# Recognition of a DUF4160 protein by a nanobody

The target was a small DUF4160 domain-containing protein from Planctomycetota, and the binder was a nanobody (VHH).

Target sequence: MATVEAFAIAGLKIWFWSNDHEPPHFHAKRDGEWEVKMHFLFDPSEMVEVCWSKKRPSSRTLKDLTALADQHRAELLEQWESIHGI

Starting nanobody: EVQLLESGGGEVQPGGSLRLSCAASGFTFSDDAWSWYRQAPGKQREWVSHILSRGRITYAESVKGRFTISRDNAKNTLYLQMSSLRAEDTAVYYCARLLLSLPGGPRVWGQGTLVTVKP

The two are predicted to dock like this:
């Protein structure tokens, strides 16, 4: 796995897996609370897929993740492609 | 200025096929990524498929096995071959191009082409 280089959010782990076969995405989690996939090439309204949740992620956190993914799409895709050997 | 123009939409019976085209004009780079999206009446626009800069292709689960994305770099054109069409595929279909050589990778949209699958 590789930490997302384009941005960071305090309190969150944000990373790529190298063995994914799905549309390009990164993971974000708050330890012990929740984990989401962020499909950063989708429309912002469709980016979030919840993997698991013990506590619901705040709407502000999801808006921040979505906005940063939209803003840094080129950097995210470049890193994703590098990790997947393309 | 990059401009995208979709074509190939129309009316079709369930189980039928259509081929959509999206022609790009203006200055483009070979490293750009292409996508198809669709928007049904009253719904949010949803992703359908991409072909990435190095040729990796992915599809939304709802269209896997029925739709095929391809491109012709010499004609600067993206295609979507749709088969086994269903009523739920009725939508305006948009192509998009991610301008990955520009900061932020901005997305350029076409104006859309209507696909209607009759009940």
């Amino acid at each position: 796995m590789a930490t997302v280089e384009a941005f960071a959010i305090a309190g969150l782990k944000i990373w790529f897996w190298s063995n994914d076969h799905e549309p390009p995405h990164f993971h974000a989690k708050r330890d012990g609370e929740w984990e989401v996939k962020m499909h950063f090439l989708f429309d912002p309204s469709e980016m979030v897929e919840v993997c698991w949740s013990k506590k619901r992620p705040s709407s502000r956190t999801l808006k921040d993740l979505t906005a940063l993914a939209d803003q840094h799409r080129a950097e995210l895709l470049e890193q994703w492609e590098s990790i997947h050997g393309i | 200025e990059v401009q995208l123009l979709e074509s190939g939409g129309g009316e079709v019976q369930p189980g039928g096929s259509l081929r959509l085209s999206c022609a790009a004009s203006g200055f483009t780079f070979s490293d750009d990524a292409w996508s198809w999206y669709r928007q049904a009446p009253g719904k949010q626009r949803e992703w359908v498929s991409h072909i990435l800069s190095r040729g990796r292709i992915t599809y939304a689960e709802s269209v896997k096995g029925r739709f095929t994305i391809s491109r012709d770099n010499a004609k600067n054109t993206l295609y979507l071959q749709m088969s086994s069409l269903r009523a739920e595929d009725t939508a305006v279909y948009y192509c998009a191009r991610l301008l990955l050589s520009l900061p932020g990778g901005p997305r350029v949209w076409g104006q859309g082409t209507l696909v209607t699958v009759k009940p």

The site combined a helical stretch of the target, running from Asp70 to His84, with loop residues Glu22 to Pro24, Leu41 to Asp43, Glu46, Gly85 and Ile86. Numbering is sequential along each chain and follows no antibody convention. All structures and effects on binding came from computation, not experiment.

Each mutant was made from, and compared with, the best design up to that point, called the reference. The first reference was the starting nanobody, which could not be placed on the target with confidence.

## CDR3 and the flank of CDR2

The CDR3 mutant Gly105Val/Arg107Ser was predicted to bind more weakly than the starting nanobody and was set aside. Neither design had a reliable binding orientation, so contacts could not explain the difference, and the effects of the two substitutions could not be separated.

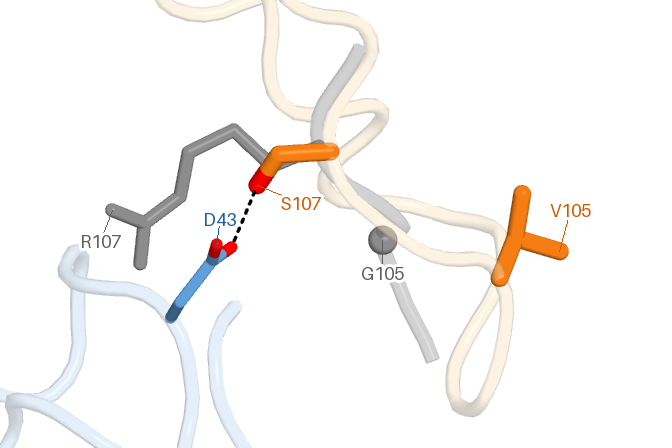
Gly105Val/Arg107Ser near target Asp43, with the old binder superposed on the new pose, old side chains in gray, new ones in orange and target residues in blue. The close-ups each come from a single predicted structure, whose polar contacts are dashed; the text counts only contacts that most of the models share.

Arg56Tyr, in CDR2, was expected to hurt, leaving the reference unchanged. It exchanged a flexible, positively charged side chain for a neutral aromatic one, but the placement remained too uncertain to tie the result to any contact.

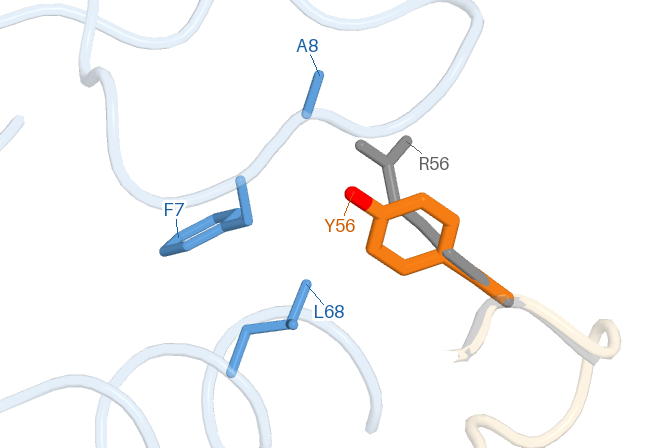
Arg56Tyr with target Phe7, Ala8 and Leu68, the old binder superposed on the new pose.

Arg107Leu, in CDR3, was predicted to stabilize the complex, and this mutant became the reference. Whereas the arginine had no dependable placement, the leucine lay against target Phe42 and Arg73. A nonpolar side chain plausibly suited the phenyl ring and the aliphatic stem of Arg73, and it also avoided bringing two positive charges together.

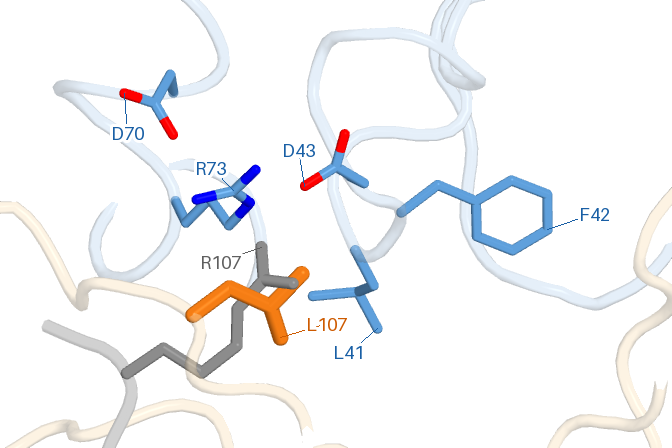
Arg107Leu among target Leu41, Phe42, Asp43, Asp70 and Arg73.

With Arg56Lys, the modelled interface deteriorated, so arginine stayed. Both side chains formed a salt bridge with target Glu22 and touched Ile86, but only arginine also packed against Glu22. Elsewhere, hydrogen bonds from binder His50 to target Glu22 and from the binder's Arg54 backbone to target Glu81 disappeared. Charge alone was apparently insufficient, and the broad guanidinium group may have fitted this surface better than an amine.

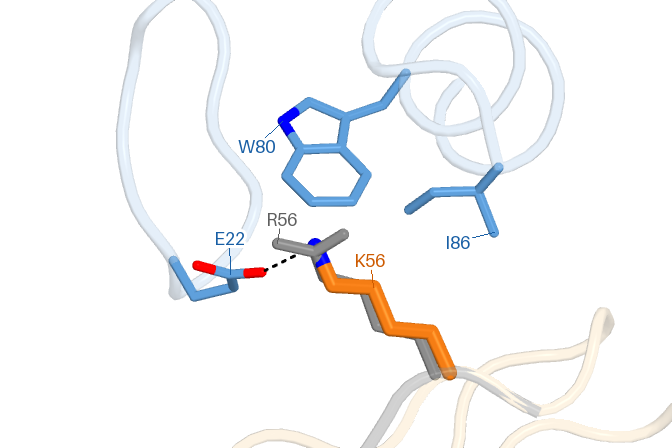
Arg56Lys beside target Glu22, Trp80 and Ile86.

The Leu107Thr mutant was predicted to bind more weakly and was not retained. Threonine made a hydrogen bond to target Arg73 but gave up leucine's packing against Phe42 and Arg73. Binder His50 also traded its hydrogen bond to target Glu22 and its contact with Pro24 for contact with Leu41. The new polar bond seemed a poor replacement for the larger nonpolar surface.

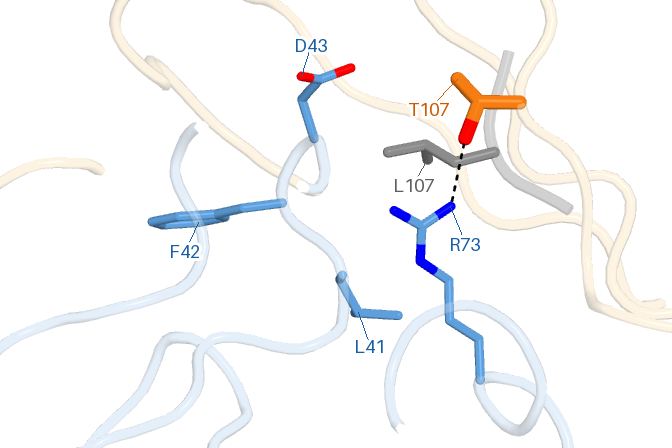
Leu107Thr with target Leu41, Phe42, Asp43 and Arg73.

## The helical face around target Leu77 and Glu81

Leu52Ala, in CDR2, was predicted to destabilize the complex severely, and leucine was kept. It had rested against target Trp80, whereas the alanine mutant could no longer be positioned reliably. A methyl group was probably too short to maintain that hydrophobic contact.

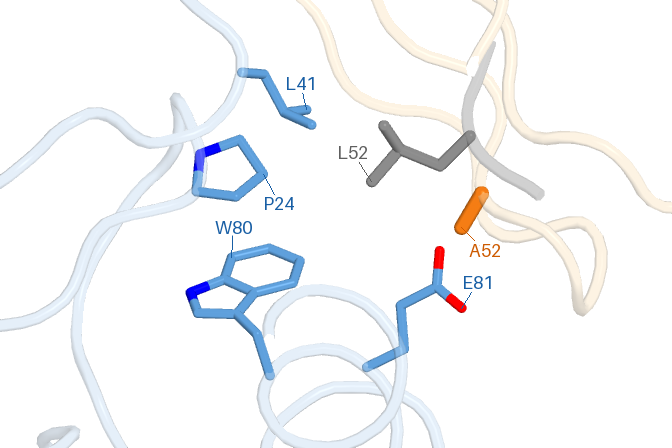
Leu52Ala with target Pro24, Leu41, Trp80 and Glu81.

In CDR1, Ala33Met was expected to hurt and was not adopted. Alanine had only grazed target Leu77, while methionine reached Leu41. However, hydrogen bonds from binder His50, Arg54 and Gly104 to target Glu22, Glu81 and Ala74, respectively, were lost, suggesting that the added bulk disturbed the seating of the other loops.

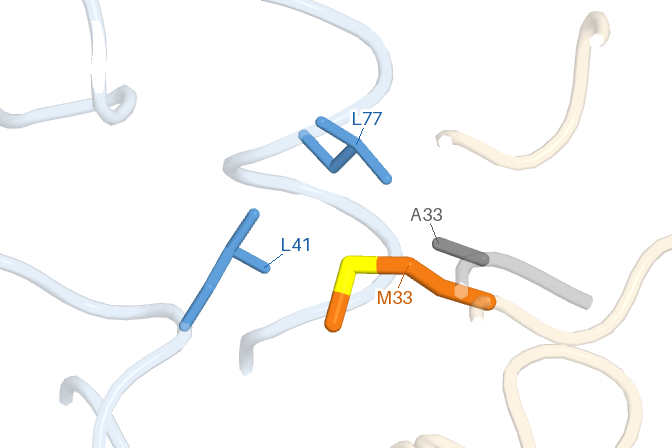
Ala33Met near target Leu41 and Leu77.

The CDR2 mutant Ser53Thr was predicted to bind more tightly and became the reference. Threonine, like serine, hydrogen-bonded to target Glu81 through both backbone and side chain, while binder Leu100 lost its packing against target Ala74. These contacts did not explain the gain. One possibility was that the β-branched side chain steadied the loop while preserving the hydroxyl group.

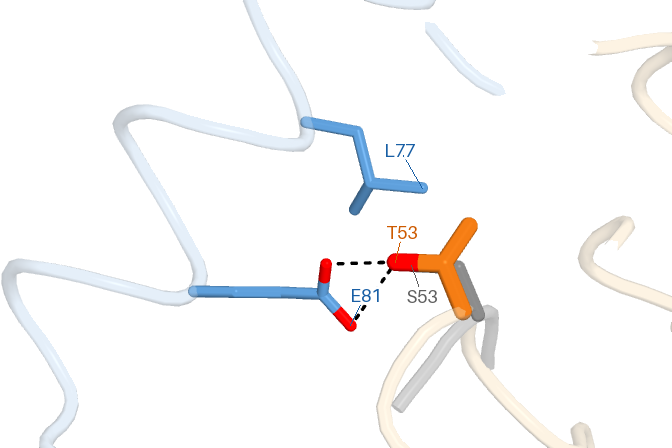
Ser53Thr beside target Leu77 and Glu81.

## Between the target's Glu22 loop and the helix

Thr58Asn, at the end of CDR2, made the modelled interface deteriorate sharply and was dropped. Asparagine both touched and hydrogen-bonded to target Glu22, as threonine had, so the local contacts offered no explanation. The cost may have arisen elsewhere: binder Tyr37 lost its hydrogen bond to the target's Leu41 backbone, and binder His50 lost its bond to Glu22.

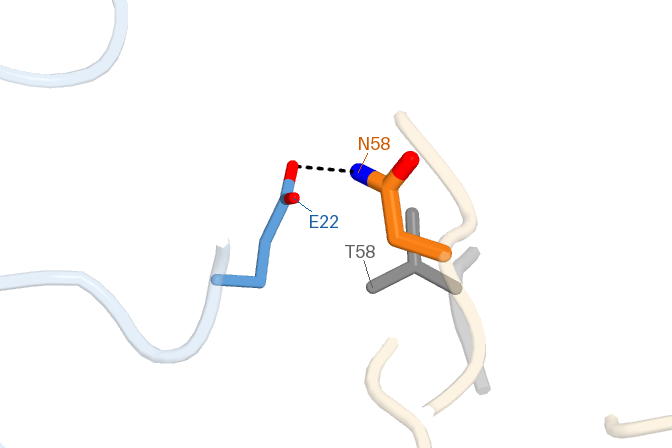
Thr58Asn next to target Glu22.

For Thr53His, much weaker binding was predicted, and threonine remained. Histidine kept a side-chain hydrogen bond to target Glu81 and added contact with Leu77, but the backbone bond to Glu81 vanished. The neighboring binder Leu52 lost its hold on target Leu77 and Trp80, and binder Tyr37 lost its bond to Leu41. The ring may have reached the helix at the expense of the leucine beside it.

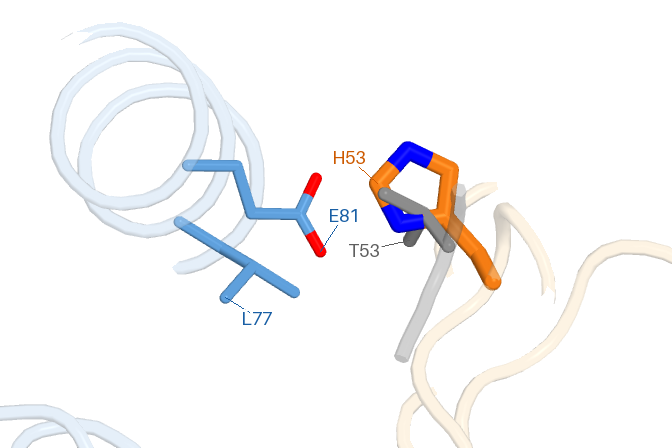
Thr53His with target Leu77 and Glu81.

His50Lys/Leu98Asp, spanning CDR2 and CDR3, was expected to hurt greatly and was not carried forward. In the reference, His50 hydrogen-bonded to target Glu22 and lay against Glu22 and Pro24, while Leu98 contacted target Arg73 and Ala74. Although each new charge might have complemented a nearby target charge, the mutant had no trustworthy orientation. Lost packing and the cost of desolvating charged groups were plausible causes, but neither substitution could be singled out.

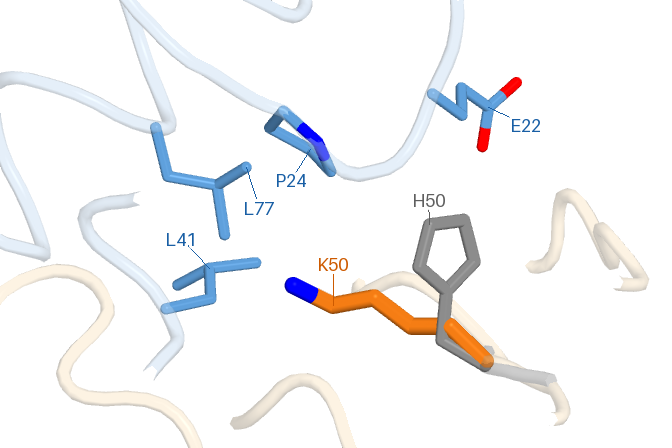
His50Lys with target Glu22, Pro24, Leu41 and Leu77, the mutant superposed on the earlier design's pose.

The CDR2 pair Leu52Lys/Thr58Val was predicted to destabilize the complex strongly, so the reference stood. It put a charge where leucine had met target Leu77 and Trp80, and removed the hydroxyl that had bonded to target Glu22. The mutant could not be placed reliably, and either substitution or both may have been responsible.

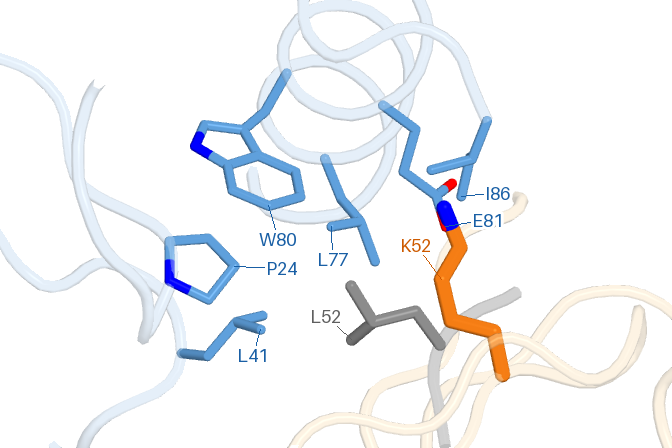
Leu52Lys with target Pro24, Leu41, Leu77, Trp80, Glu81 and Ile86, the mutant superposed on the earlier design's pose.

With Thr58Gly/Pro106Gly, in CDR2 and CDR3, the modelled interface improved, and both substitutions entered the reference. Position 58 gave up its hydrogen bond and now only brushed target Glu22. At position 106, proline's marginal contact with target Arg73 gave way to no persistent contact. Meanwhile, binder Arg56 gained packing against target Trp80 and a hydrogen bond to the His84 backbone. Extra room or flexibility may have let this arginine settle better, though neither glycine was tested alone.

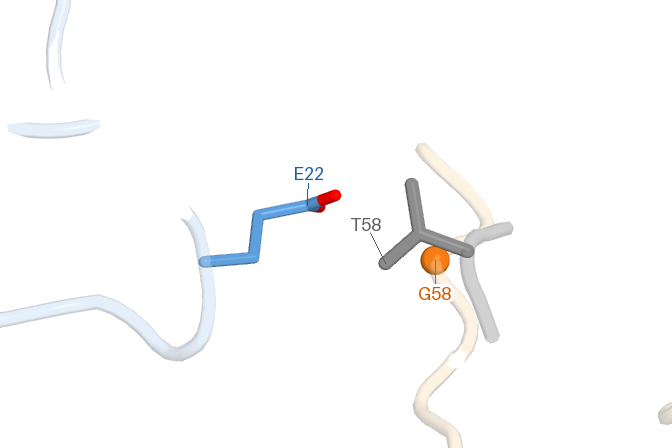
Thr58Gly next to target Glu22.

## CDR3 and CDR2 along the helix and adjoining loops

Leu100Pro, in CDR3, was predicted to weaken binding and was left behind. Both residues made only glancing contact with target Ala74, but the backbone hydrogen bonds joining binder Gly104 to target Arg73 and Ala74 were lost. Proline restricts the backbone and may have reshaped the loop, at a cost that new contact between binder Leu98 and target Leu77 did not repay.

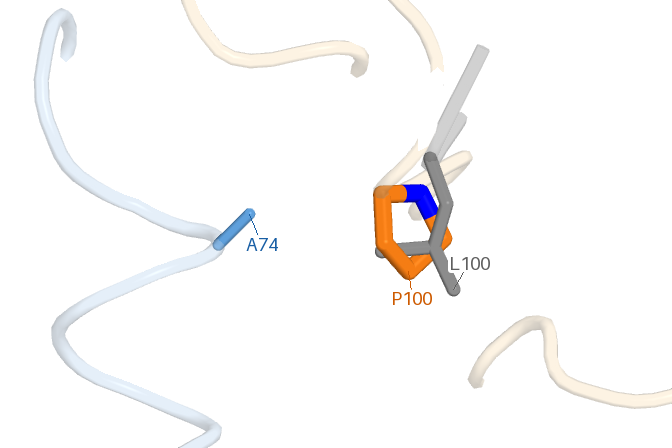
Leu100Pro near target Ala74.

The Leu52Arg mutant was predicted to bind far more weakly, and leucine was retained. It had nestled against target Leu77, Trp80 and Glu81, whereas arginine kept the Leu77 contact and formed salt bridges with Glu78 and Glu81. The nanobody shifted, and its framework residues Tyr37 and Arg45 lost their respective bonds to target Leu41 and Glu46. The new ion pairs apparently could not make up for the loss of a nonpolar anchor and the orientation it supported.

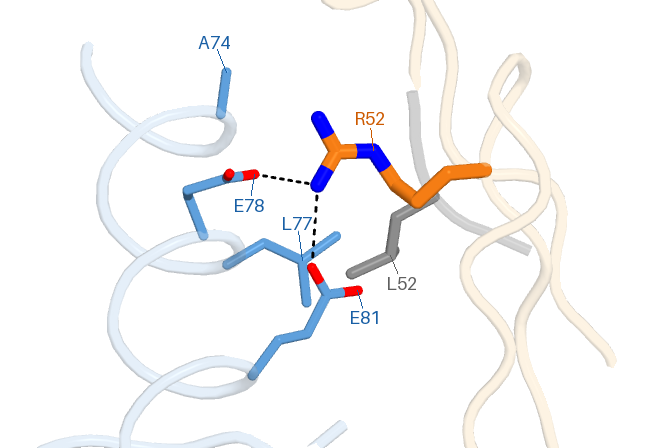
Leu52Arg with target Ala74, Leu77, Glu78 and Glu81, the old binder superposed on the new pose.

His50Trp was expected to hurt substantially and was not kept. The indole contacted target Pro23, Pro24 and Leu41 but lacked histidine's hydrogen bond to Glu22. Binder Leu52 also lost contact with target Trp80, and binder Arg54 exchanged its backbone bond to Glu81 for a salt bridge. A compact ring able to bond to Glu22 seemed to suit this position better than a larger one.

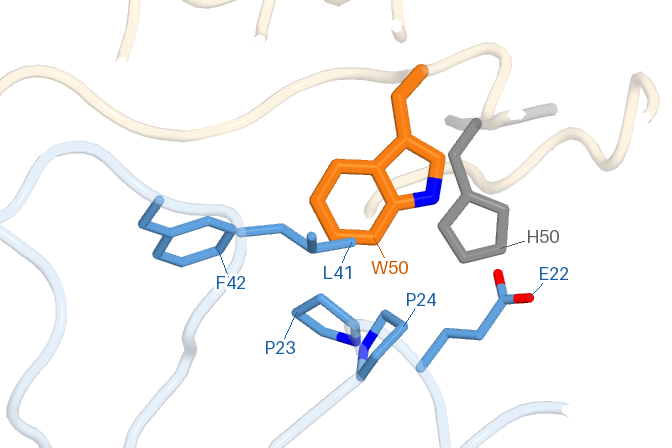
His50Trp among target Glu22, Pro23, Pro24, Leu41 and Phe42.

Thr53Arg was predicted to destabilize the complex, so threonine stayed. Arginine touched target Leu77 and formed salt bridges with Glu78 and Glu81, replacing threonine's backbone and side-chain hydrogen bonds to Glu81. As with histidine, a larger residue lost the backbone bond, suggesting that close approach mattered more here than complementary charge.

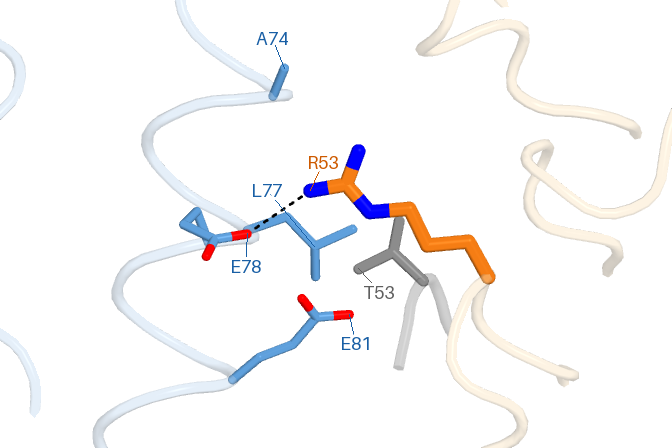
Thr53Arg with target Ala74, Leu77, Glu78 and Glu81.

With Gly104Tyr, in CDR3, the modelled interface deteriorated, and glycine was kept. Glycine had made backbone-to-backbone hydrogen bonds with target Arg73 and Ala74, whereas tyrosine retained only the bond to Ala74. A new bond from binder Arg56 to the target's Gly85 backbone did not compensate. Glycine probably allowed a backbone conformation, or a closeness of fit, that tyrosine could not match.

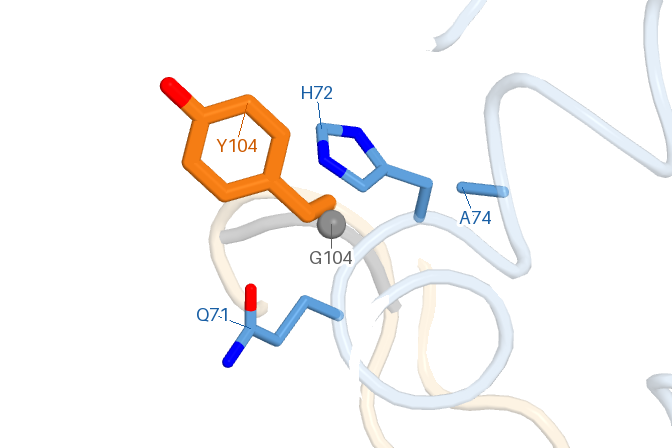
Gly104Tyr near target Gln71, His72 and Ala74.

## The interface as a whole

The best design carried Ser53Thr/Thr58Gly/Pro106Gly/Arg107Leu. It was predicted to bind far more tightly than the starting nanobody, and its interface was modelled with confidence.

Final nanobody: EVQLLESGGGEVQPGGSLRLSCAASGFTFSDDAWSWYRQAPGKQREWVSHILTRGRIGYAESVKGRFTISRDNAKNTLYLQMSSLRAEDTAVYYCARLLLSLPGGGLVWGQGTLVTVKP

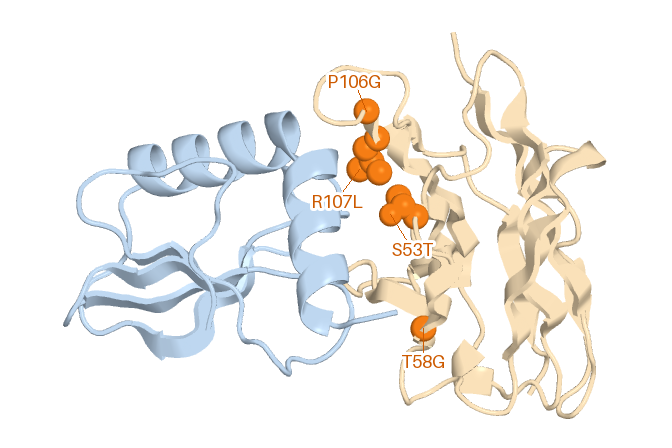
The whole final complex, with the target in pale blue, the binder in pale orange and the side chains that differ from the start as orange spheres.

The predictions favored a binder whose CDR2 fitted closely between the target's Glu22 loop and its helix. Binder position 52 called for a sizeable nonpolar side chain, leucine, against target Leu77, Trp80 and Glu81. Position 53 suited a small hydroxyl-bearing residue, preferably threonine, bonded to Glu81. Target Glu22 was best served by a compact histidine at binder position 50 and an arginine at 56, which also reached target Trp80 and His84. Binder Arg54, never varied, added contacts with target Glu81 and Ser82.

In CDR3, the predictions favored nonpolar leucine at 107, which joined binder Leu98 against target Arg73, and glycine at 104 for backbone pairing with target Arg73 and Ala74. Glycines at binder positions 58 and 106 were favored as a pair. The framework also took part, although its preferences went untested: binder Tyr37 met target Leu41 and Phe42, Arg45 paired with target Glu46, Trp47 covered target Glu22 and Pro23, and Trp109 lay against target Asp43.

The changes to avoid, according to the predictions, were bulky residues at binder positions 33, 50, 53 and 104, a shortened or positively charged side chain at 52, asparagine at 58 and proline at 100. Despite the site's many acidic residues, added positive charge was not rewarded. The favored binder preserved its nonpolar packing and backbone hydrogen bonds rather than trading them for more salt bridges.